# Shaping a minibinder against an N-acetyltransferase domain

The target is an N-acetyltransferase domain-containing protein from the Patescibacteria group.

Target sequence: MQVIKLKSGRKIVFRQLKSVDFKKVYRWVKSIEKEDTFIMLNAAEPVSLKEEKQYFKELPKKIRQKKLVKIGVFDEEKYLGSCDIEKQGKRQGHVGLFGIVLSKECRGQGIGFKLAKETIKLAKEKMGIKQVVLNCFANNKAGINFYNKLGFKQNCRDPRSVFYRGKYIDTIWFYKDLR

Starting binder sequence: MRRRRIRFSKNLSVEYRLRRRNGRIDVPAKLIDRKKNKIRRTFLFYFPSPINPRRFDDFLYFMFYHKLKRYFR

Backbone model:
């Protein structure tokens, strides 16, 4: 558990998600869907309560089995986002799939940088992965800059792989070797 | 360019080519239903610049798995 003080004096905590966090996370998911930013979550295709309950039912097992690391950002009872790395299966067990989403109020303060570094460190230690990969919308300039600063490199481009605000957008796959 | 094939399950394979164009590598690919010997889907992705050969094969496999996710259920 790590406590971080924001510029406003506000305190936030990084900790791994637990089953008891279900309601906090579900409320947050609904707010993120409405934002309609550069992620797969959107209000036109909402996550159902059933889907989120199932996710949280499986969460403790995935963490125990070292198949998932998911660090949430909390301000007392409020969930402000997370970073996760999911160990891939079959012939890709050395690879973790990276995702990060933060509430707007946490952006632009270096929180994402600290959270991502902590999550990668924990995933390397617990999961035995040797590489992290992620997918980013090609028009998400802020996201691309963020991943570059974290030492990710662009690897391949997947044309017209997502539908976003009435247009087919390319996505870019990034990678980072863990050594 | 030679056609290459990777088997992903009993019923699913990907046949693909590597096509070098203007300093990038295109990967035109076909998803093949092995049971019916039919093409289920075609797709394309590309690498905008040369990459380490060892990483190249690993990421090809990753991309094919990503494209095939819906067919593994």
């Amino acid at each position: 558990m790590q406590v971080i003080k924001l510029k406003s004096g506000r305190k936030i905590v990084f900790r791994q998600l637990k089953s008891v966090d279900f309601k906090k996370v579900y409320r947050w998911v609904k707010s993120i869907e409405k934002e309609d930013t550069f992620i797969m979550l959107n209000a036109a295709e909402p996550v159902s309560l059933k889907e989120e309950k199932q996710y949280f039912k499986e969460l403790p097992k995935k963490i125990r089995q070292k198949k998932l690391v998911k660090i949430g950002v909390f301000d007392e009872e409020k969930y402000l986002g997370s970073c996760d790395i999911e160990k891939q299966g079959k012939r890709q067990g050395h690879v973790g799939l990276f995702g990060i989403v933060l509430s707007k109020e946490c952006r632009g303060q270096g929180i994402g940088f600290k959270l991502a570094k902590e999550t990668i460190k924990l995933a390397k230690e617990k999961m035995g992965i040797k590489q992290v990969v992620l997918n980013c919308f090609a028009n998400n300039k802020a996201g691309i800059n963020f991943y570059n600063k974290l030492g990710f490199k662009q690897n391949c481009r997947d044309p017209r792989s997502v539908f976003y605000r009435g247009k087919y957008i390319d996505t870019i796959w990034f990678y980072k070797d863990l050594r | 360019m030679r056609r290459r094939r990777i088997r992903f399950s009993k019923n699913l394979s990907v046949e693909y080519r590597l096509r070098r164009r203007n300093g990038r590598i295109d990967v035109p690919a076909k998803l093949i239903d092995r049971k019916k010997n039919k093409i289920r889907r075609t797709f394309l992705f590309y690498f905008p610049s040369p990459i380490n050969p060892r990483r190249f094969d690993d990421f090809l496999y990753f991309m094919f798995y990503h494209k095939l996710k819906r067919y593994f259920r």

All structures and binding effects described here are inferred by computation, not measured.

## The helix face and its neighbours

Problem: What does F62L do in the binder's helix?

Solution: Predicted binding is essentially unchanged, so the starting design remains the baseline. Leucine meets the same target residues as phenylalanine, Q92, V133 and W173, suggesting that this patch does not require an aromatic ring.

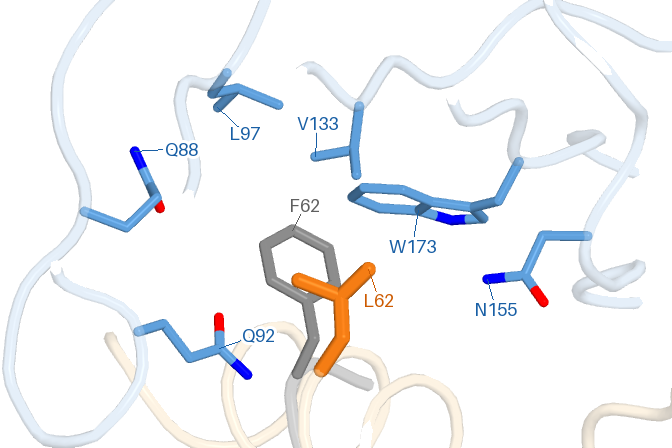
F62L, with the old side chain in gray, the new one in orange, and target residues including Q92, V133 and W173 in blue. These views use one predicted model apiece and draw its polar contacts as dashes; only those that persist from model to model count as bonds in the text.

Problem: How does F47L+R55E fare, altering both strand and helix?

Solution: The mutant underperforms in silico. In the baseline, binder F47 rests against target N155 and C156, while R55 lies against target Y175 and forms a salt bridge with D177. Glutamate could repel that aspartate, but the mutant cannot be placed reliably, and neither substitution is isolated.

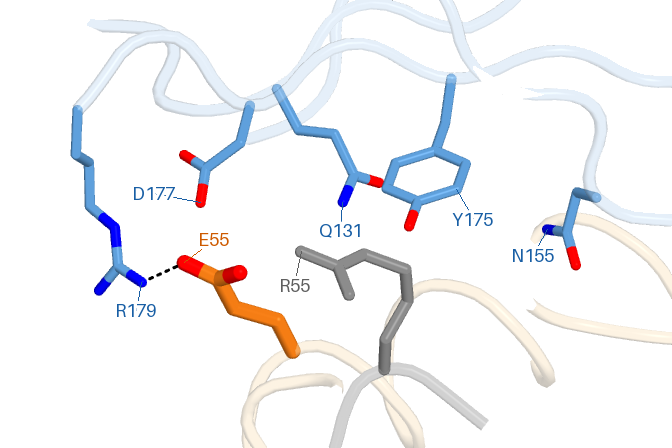
R55E near target residues including Y175, D177 and R179.

Problem: What follows from F47I+H66N?

Solution: Predicted binding is reduced. The binder gives up the F47 ring beside target N155 and C156 and the H66 ring against target W173. Smaller side chains may cover these surfaces less well, although the mutant's own contacts are uncertain.

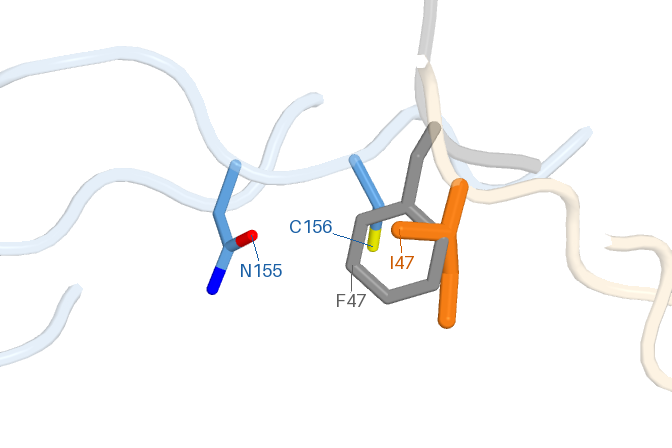
F47I beside target N155 and C156.

Problem: How does the helix respond to R55M+H66N?

Solution: The modelled interface deteriorates, and no dependable arrangement emerges. Methionine lacks the charge for arginine's salt bridge to target D177, and asparagine offers target W173 less surface than histidine. Either loss could matter.

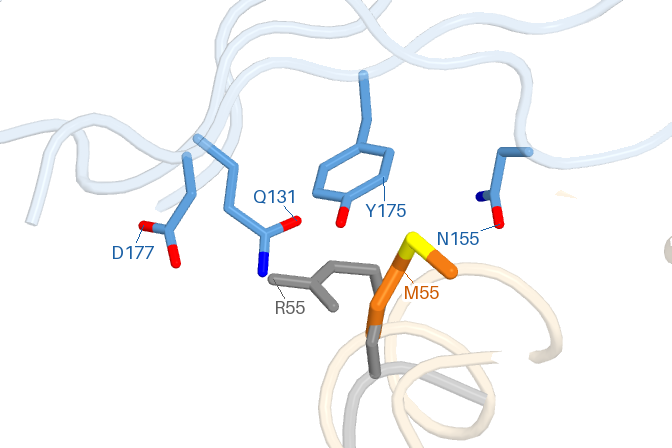
R55M among target Q131, N155, Y175 and D177.

Problem: What is the effect of I51F, in a binder loop?

Solution: It reduces predicted binding. Isoleucine only grazes target N155, and the mutant's position on the target is unresolved, so the contacts do not explain the result.

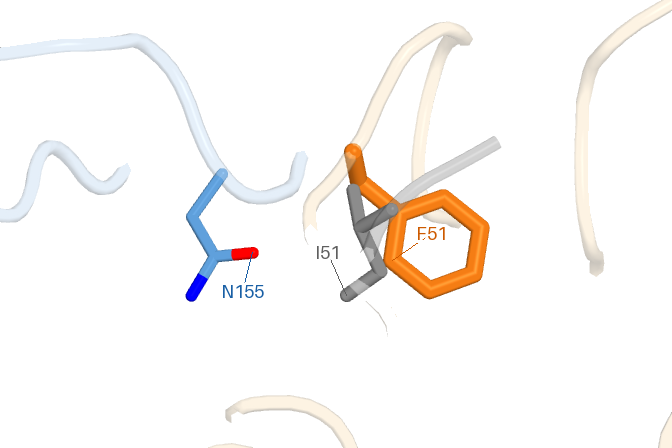
I51F next to target N155.

Problem: What happens with F47T+F62L?

Solution: This pair underperforms in silico and lacks a trustworthy docking position. Since F62L alone preserves its contacts and is tolerated, suspicion falls on F47T. Small, polar threonine is probably a poor replacement for a ring lying over target N155 and C156.

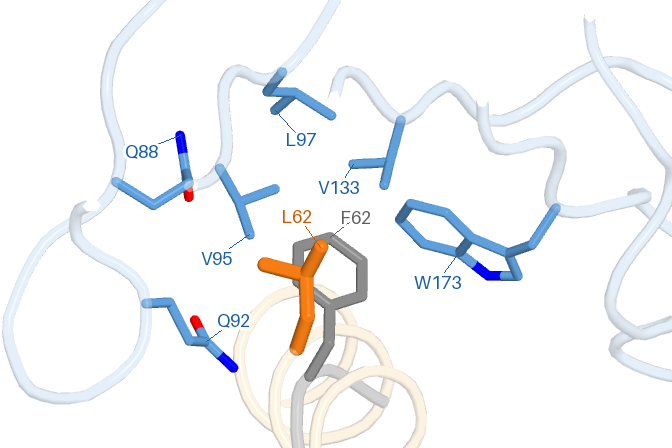
F62L with target residues including Q92, V133 and W173.

## The strand alongside target R157

Problem: How does Y46L+I51M, in the strand and loop, compare with the baseline?

Solution: Predicted binding is reduced. Binder Y46 makes a backbone-to-backbone hydrogen bond with target R157 and leans on R157 and P159, while I51 brushes target N155. With both changed and the new geometry uncertain, the cause stays open.

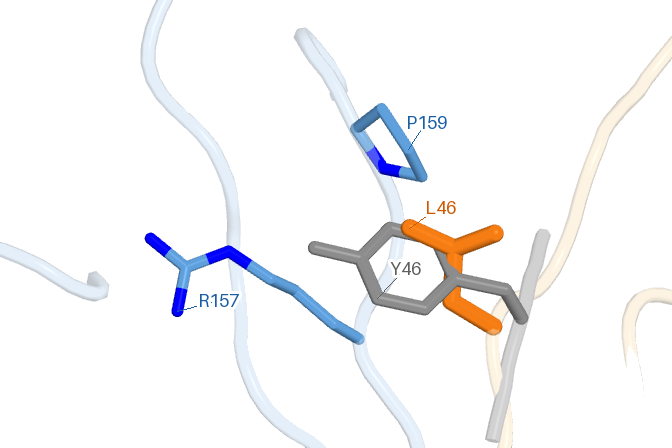
Y46L beside target R157 and P159.

Problem: What does Y46I do on its own?

Solution: Predicted binding is improved, and this mutant becomes the baseline. Isoleucine retains the backbone bond to target R157 and the contact with P159, but gives up packing against R157. Elsewhere, binder L44, F45 and F62 gain contacts with target P159, D158 and Q88, respectively, while F47 loses target N155. Beta-branched residues favor strand conformations, so isoleucine may steady the backbone pairing.

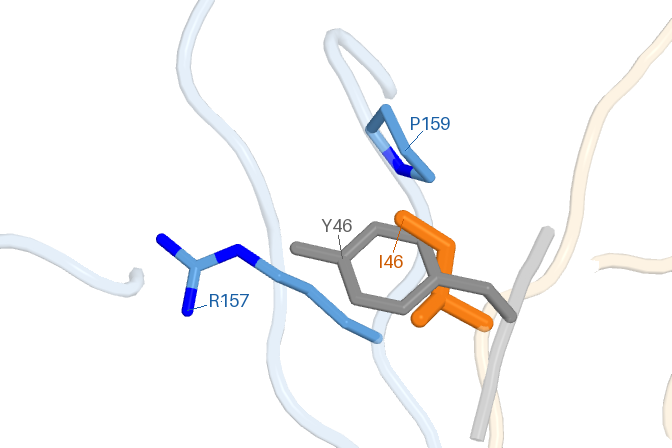
Y46I alongside target R157 and P159.

## Around target D158 and W173

Problem: What comes of F45Q+M63F?

Solution: The modelled interface deteriorates sharply, leaving no credible bound arrangement. In the baseline, binder strand residue F45 touches target D158, and helix residue M63 fits against target C156, D158 and W173. A rigid ring may crowd the space that flexible methionine occupies, or glutamine may sacrifice useful nonpolar surface; the effects cannot be separated.

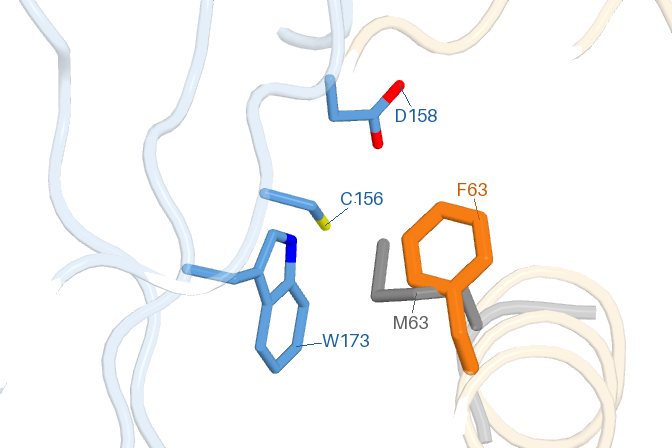
M63F, overlaid on the earlier design's pose, with target C156, D158 and W173.

Problem: How does H66R affect the helix's contact with the target?

Solution: The mutant underperforms in silico. Arginine still lies against target W173, as histidine does, while binder F47 regains target N155 and M63 loses target D158. A flexible, charged side chain may suit the tryptophan less well here, though the contacts alone do not settle this.

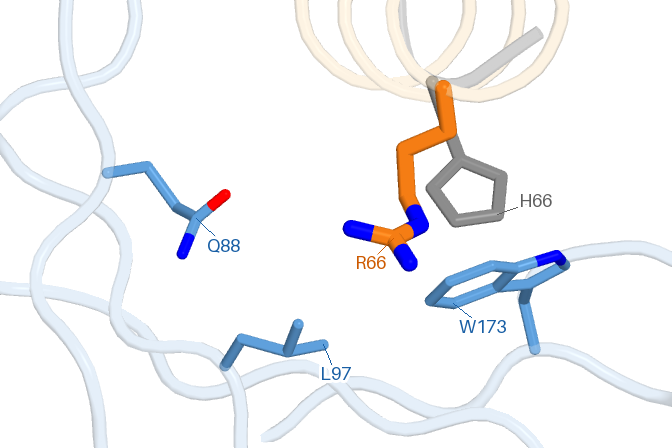
H66R near target Q88, L97 and W173.

Problem: What is the result of F45L+H66Y?

Solution: The modelled interface improves, and both substitutions enter the baseline. Binder L45 keeps the contact with target D158, and Y66 the one with W173, although binder L44 and M63 lose their respective contacts with target P159 and D158. Tyrosine's larger ring may complement the tryptophan better, but leucine could equally contribute.

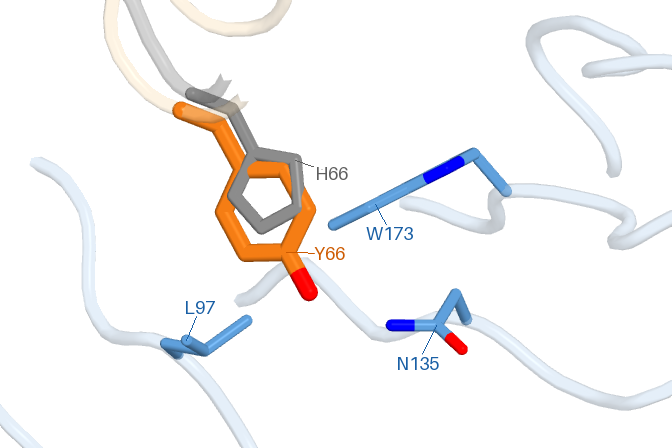
H66Y with target L97, N135 and W173.

Problem: Where does I46F+Y66H leave the design?

Solution: Predicted binding is reduced. Binder F46 preserves the backbone bond and P159 contact and adds packing against target R157. H66 still meets target W173, and M63 recovers target D158. Added contacts thus do not guarantee a better prediction; losing the branched strand residue, the tyrosine, or both may outweigh them.

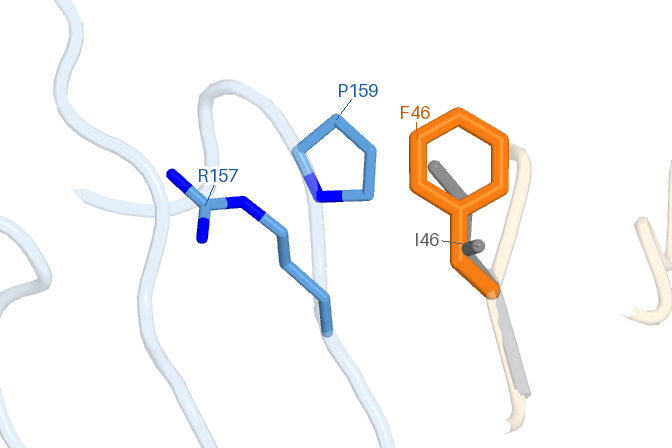
I46F against target R157 and P159.

## Strand side chains and the helix's C-terminal end

Problem: How does F47T fare as a single substitution?

Solution: Predicted binding is greatly reduced. Binder F47 covers target C156 in the baseline, whereas the threonine mutant cannot be positioned with confidence. This isolates the importance of position 47 and suggests a need for a large hydrophobic ring, consistent with the earlier pairs carrying leucine, isoleucine or threonine there.

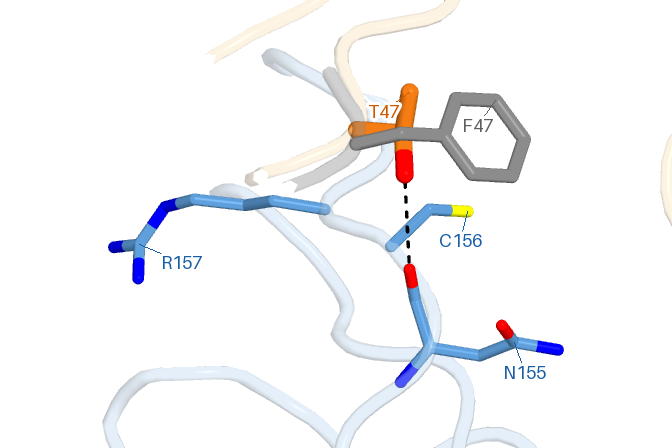
F47T near target N155, C156 and R157.

Problem: What does L44Y+Y65Q change?

Solution: The mutant performs about the same in silico, and the baseline stands. Like leucine, tyrosine at binder position 44 only skims target R157, D158 and P159. Glutamine at 65 largely gives up tyrosine's contact with target K90, and binder F62 loses target Q92. Both substituted positions appear peripheral.

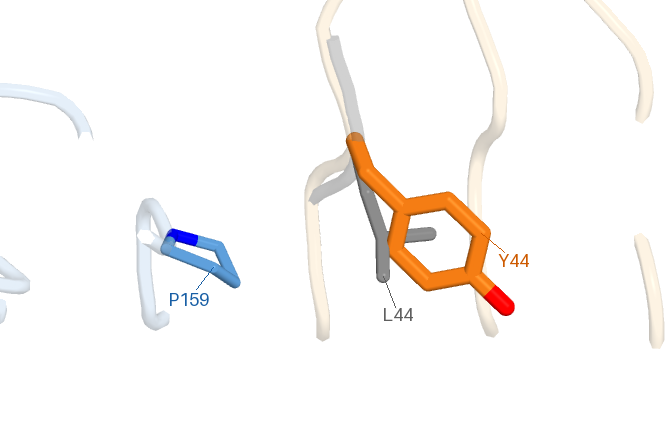
L44Y beside target P159.

Problem: What happens when the helix carries Y65V+R70K?

Solution: It outperforms the baseline in silico, and both substitutions are carried forward. Binder V65 leaves target K90 and only brushes Q92. Where R70 makes glancing contact with target M40 and S161, K70 donates a hydrogen bond to the S161 backbone. Binder Y61 also loses a contact with target Q92. The new bond is a plausible source of the gain, but neither substitution is tested alone.

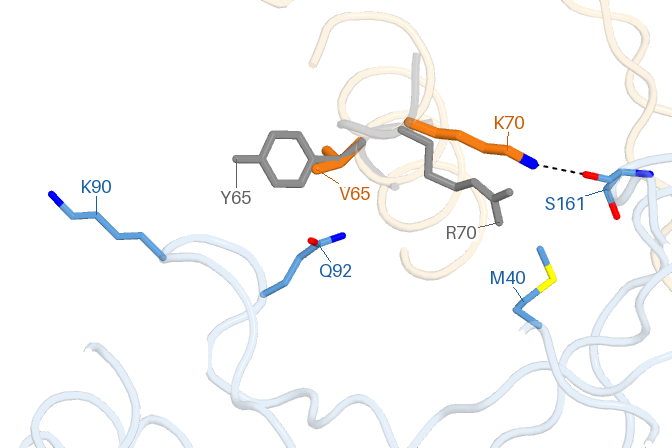
Y65V+R70K with target M40, K90, Q92 and S161.

Problem: How does the strand respond to L44S?

Solution: Predicted binding is effectively unchanged, and leucine stays. In the current baseline, binder L44 again rests on target P159, whereas serine scarcely reaches R157, D158 or P159. That contact seems to contribute little.

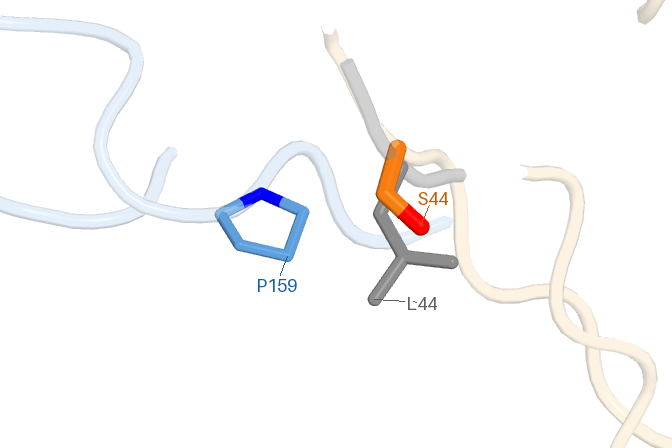
L44S next to target P159.

## The whole interface

The best design carries F45L+Y46I+Y65V+H66Y+R70K. Its predicted binding is greatly improved over the start, and its interface is modelled with confidence.

Final binder sequence: MRRRRIRFSKNLSVEYRLRRRNGRIDVPAKLIDRKKNKIRRTFLLIFPSPINPRRFDDFLYFMFVYKLKKYFR

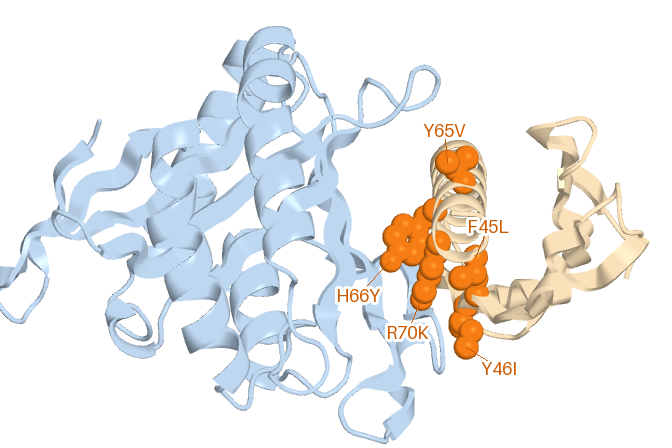
The final complex, with the target in pale blue, the binder in pale orange, and side chains that differ from the start as orange spheres.

The predictions favor a binder that pairs a strand with the backbone of target R157 and lays a helix across target V133, C156 and W173. On the binder strand, they prefer beta-branched isoleucine at 46 and phenylalanine at 47, with hydrophobic leucine at 45 beside target D158.

On the binder helix, F59, F62 and M63 supply nonpolar surface around target W173, joined by aromatic Y66; leucine also serves at 62. Polar links complete the modelled interface: binder R55 and K67 form salt bridges with target D177 and D158, while Y61 and K70 hydrogen-bond to target R91 and the S161 backbone. The roles of binder F59, Y61 and K67 rest on their modelled contacts alone. Binder positions 44 and 65 appear permissive.

The predictions argue most clearly against threonine at binder position 47, and also against arginine at 66 and phenylalanine at 51. Removing the positive charge at 55, placing leucine or phenylalanine at 46, and introducing F45Q+M63F or H66N also look unfavorable, although that evidence comes only from paired substitutions.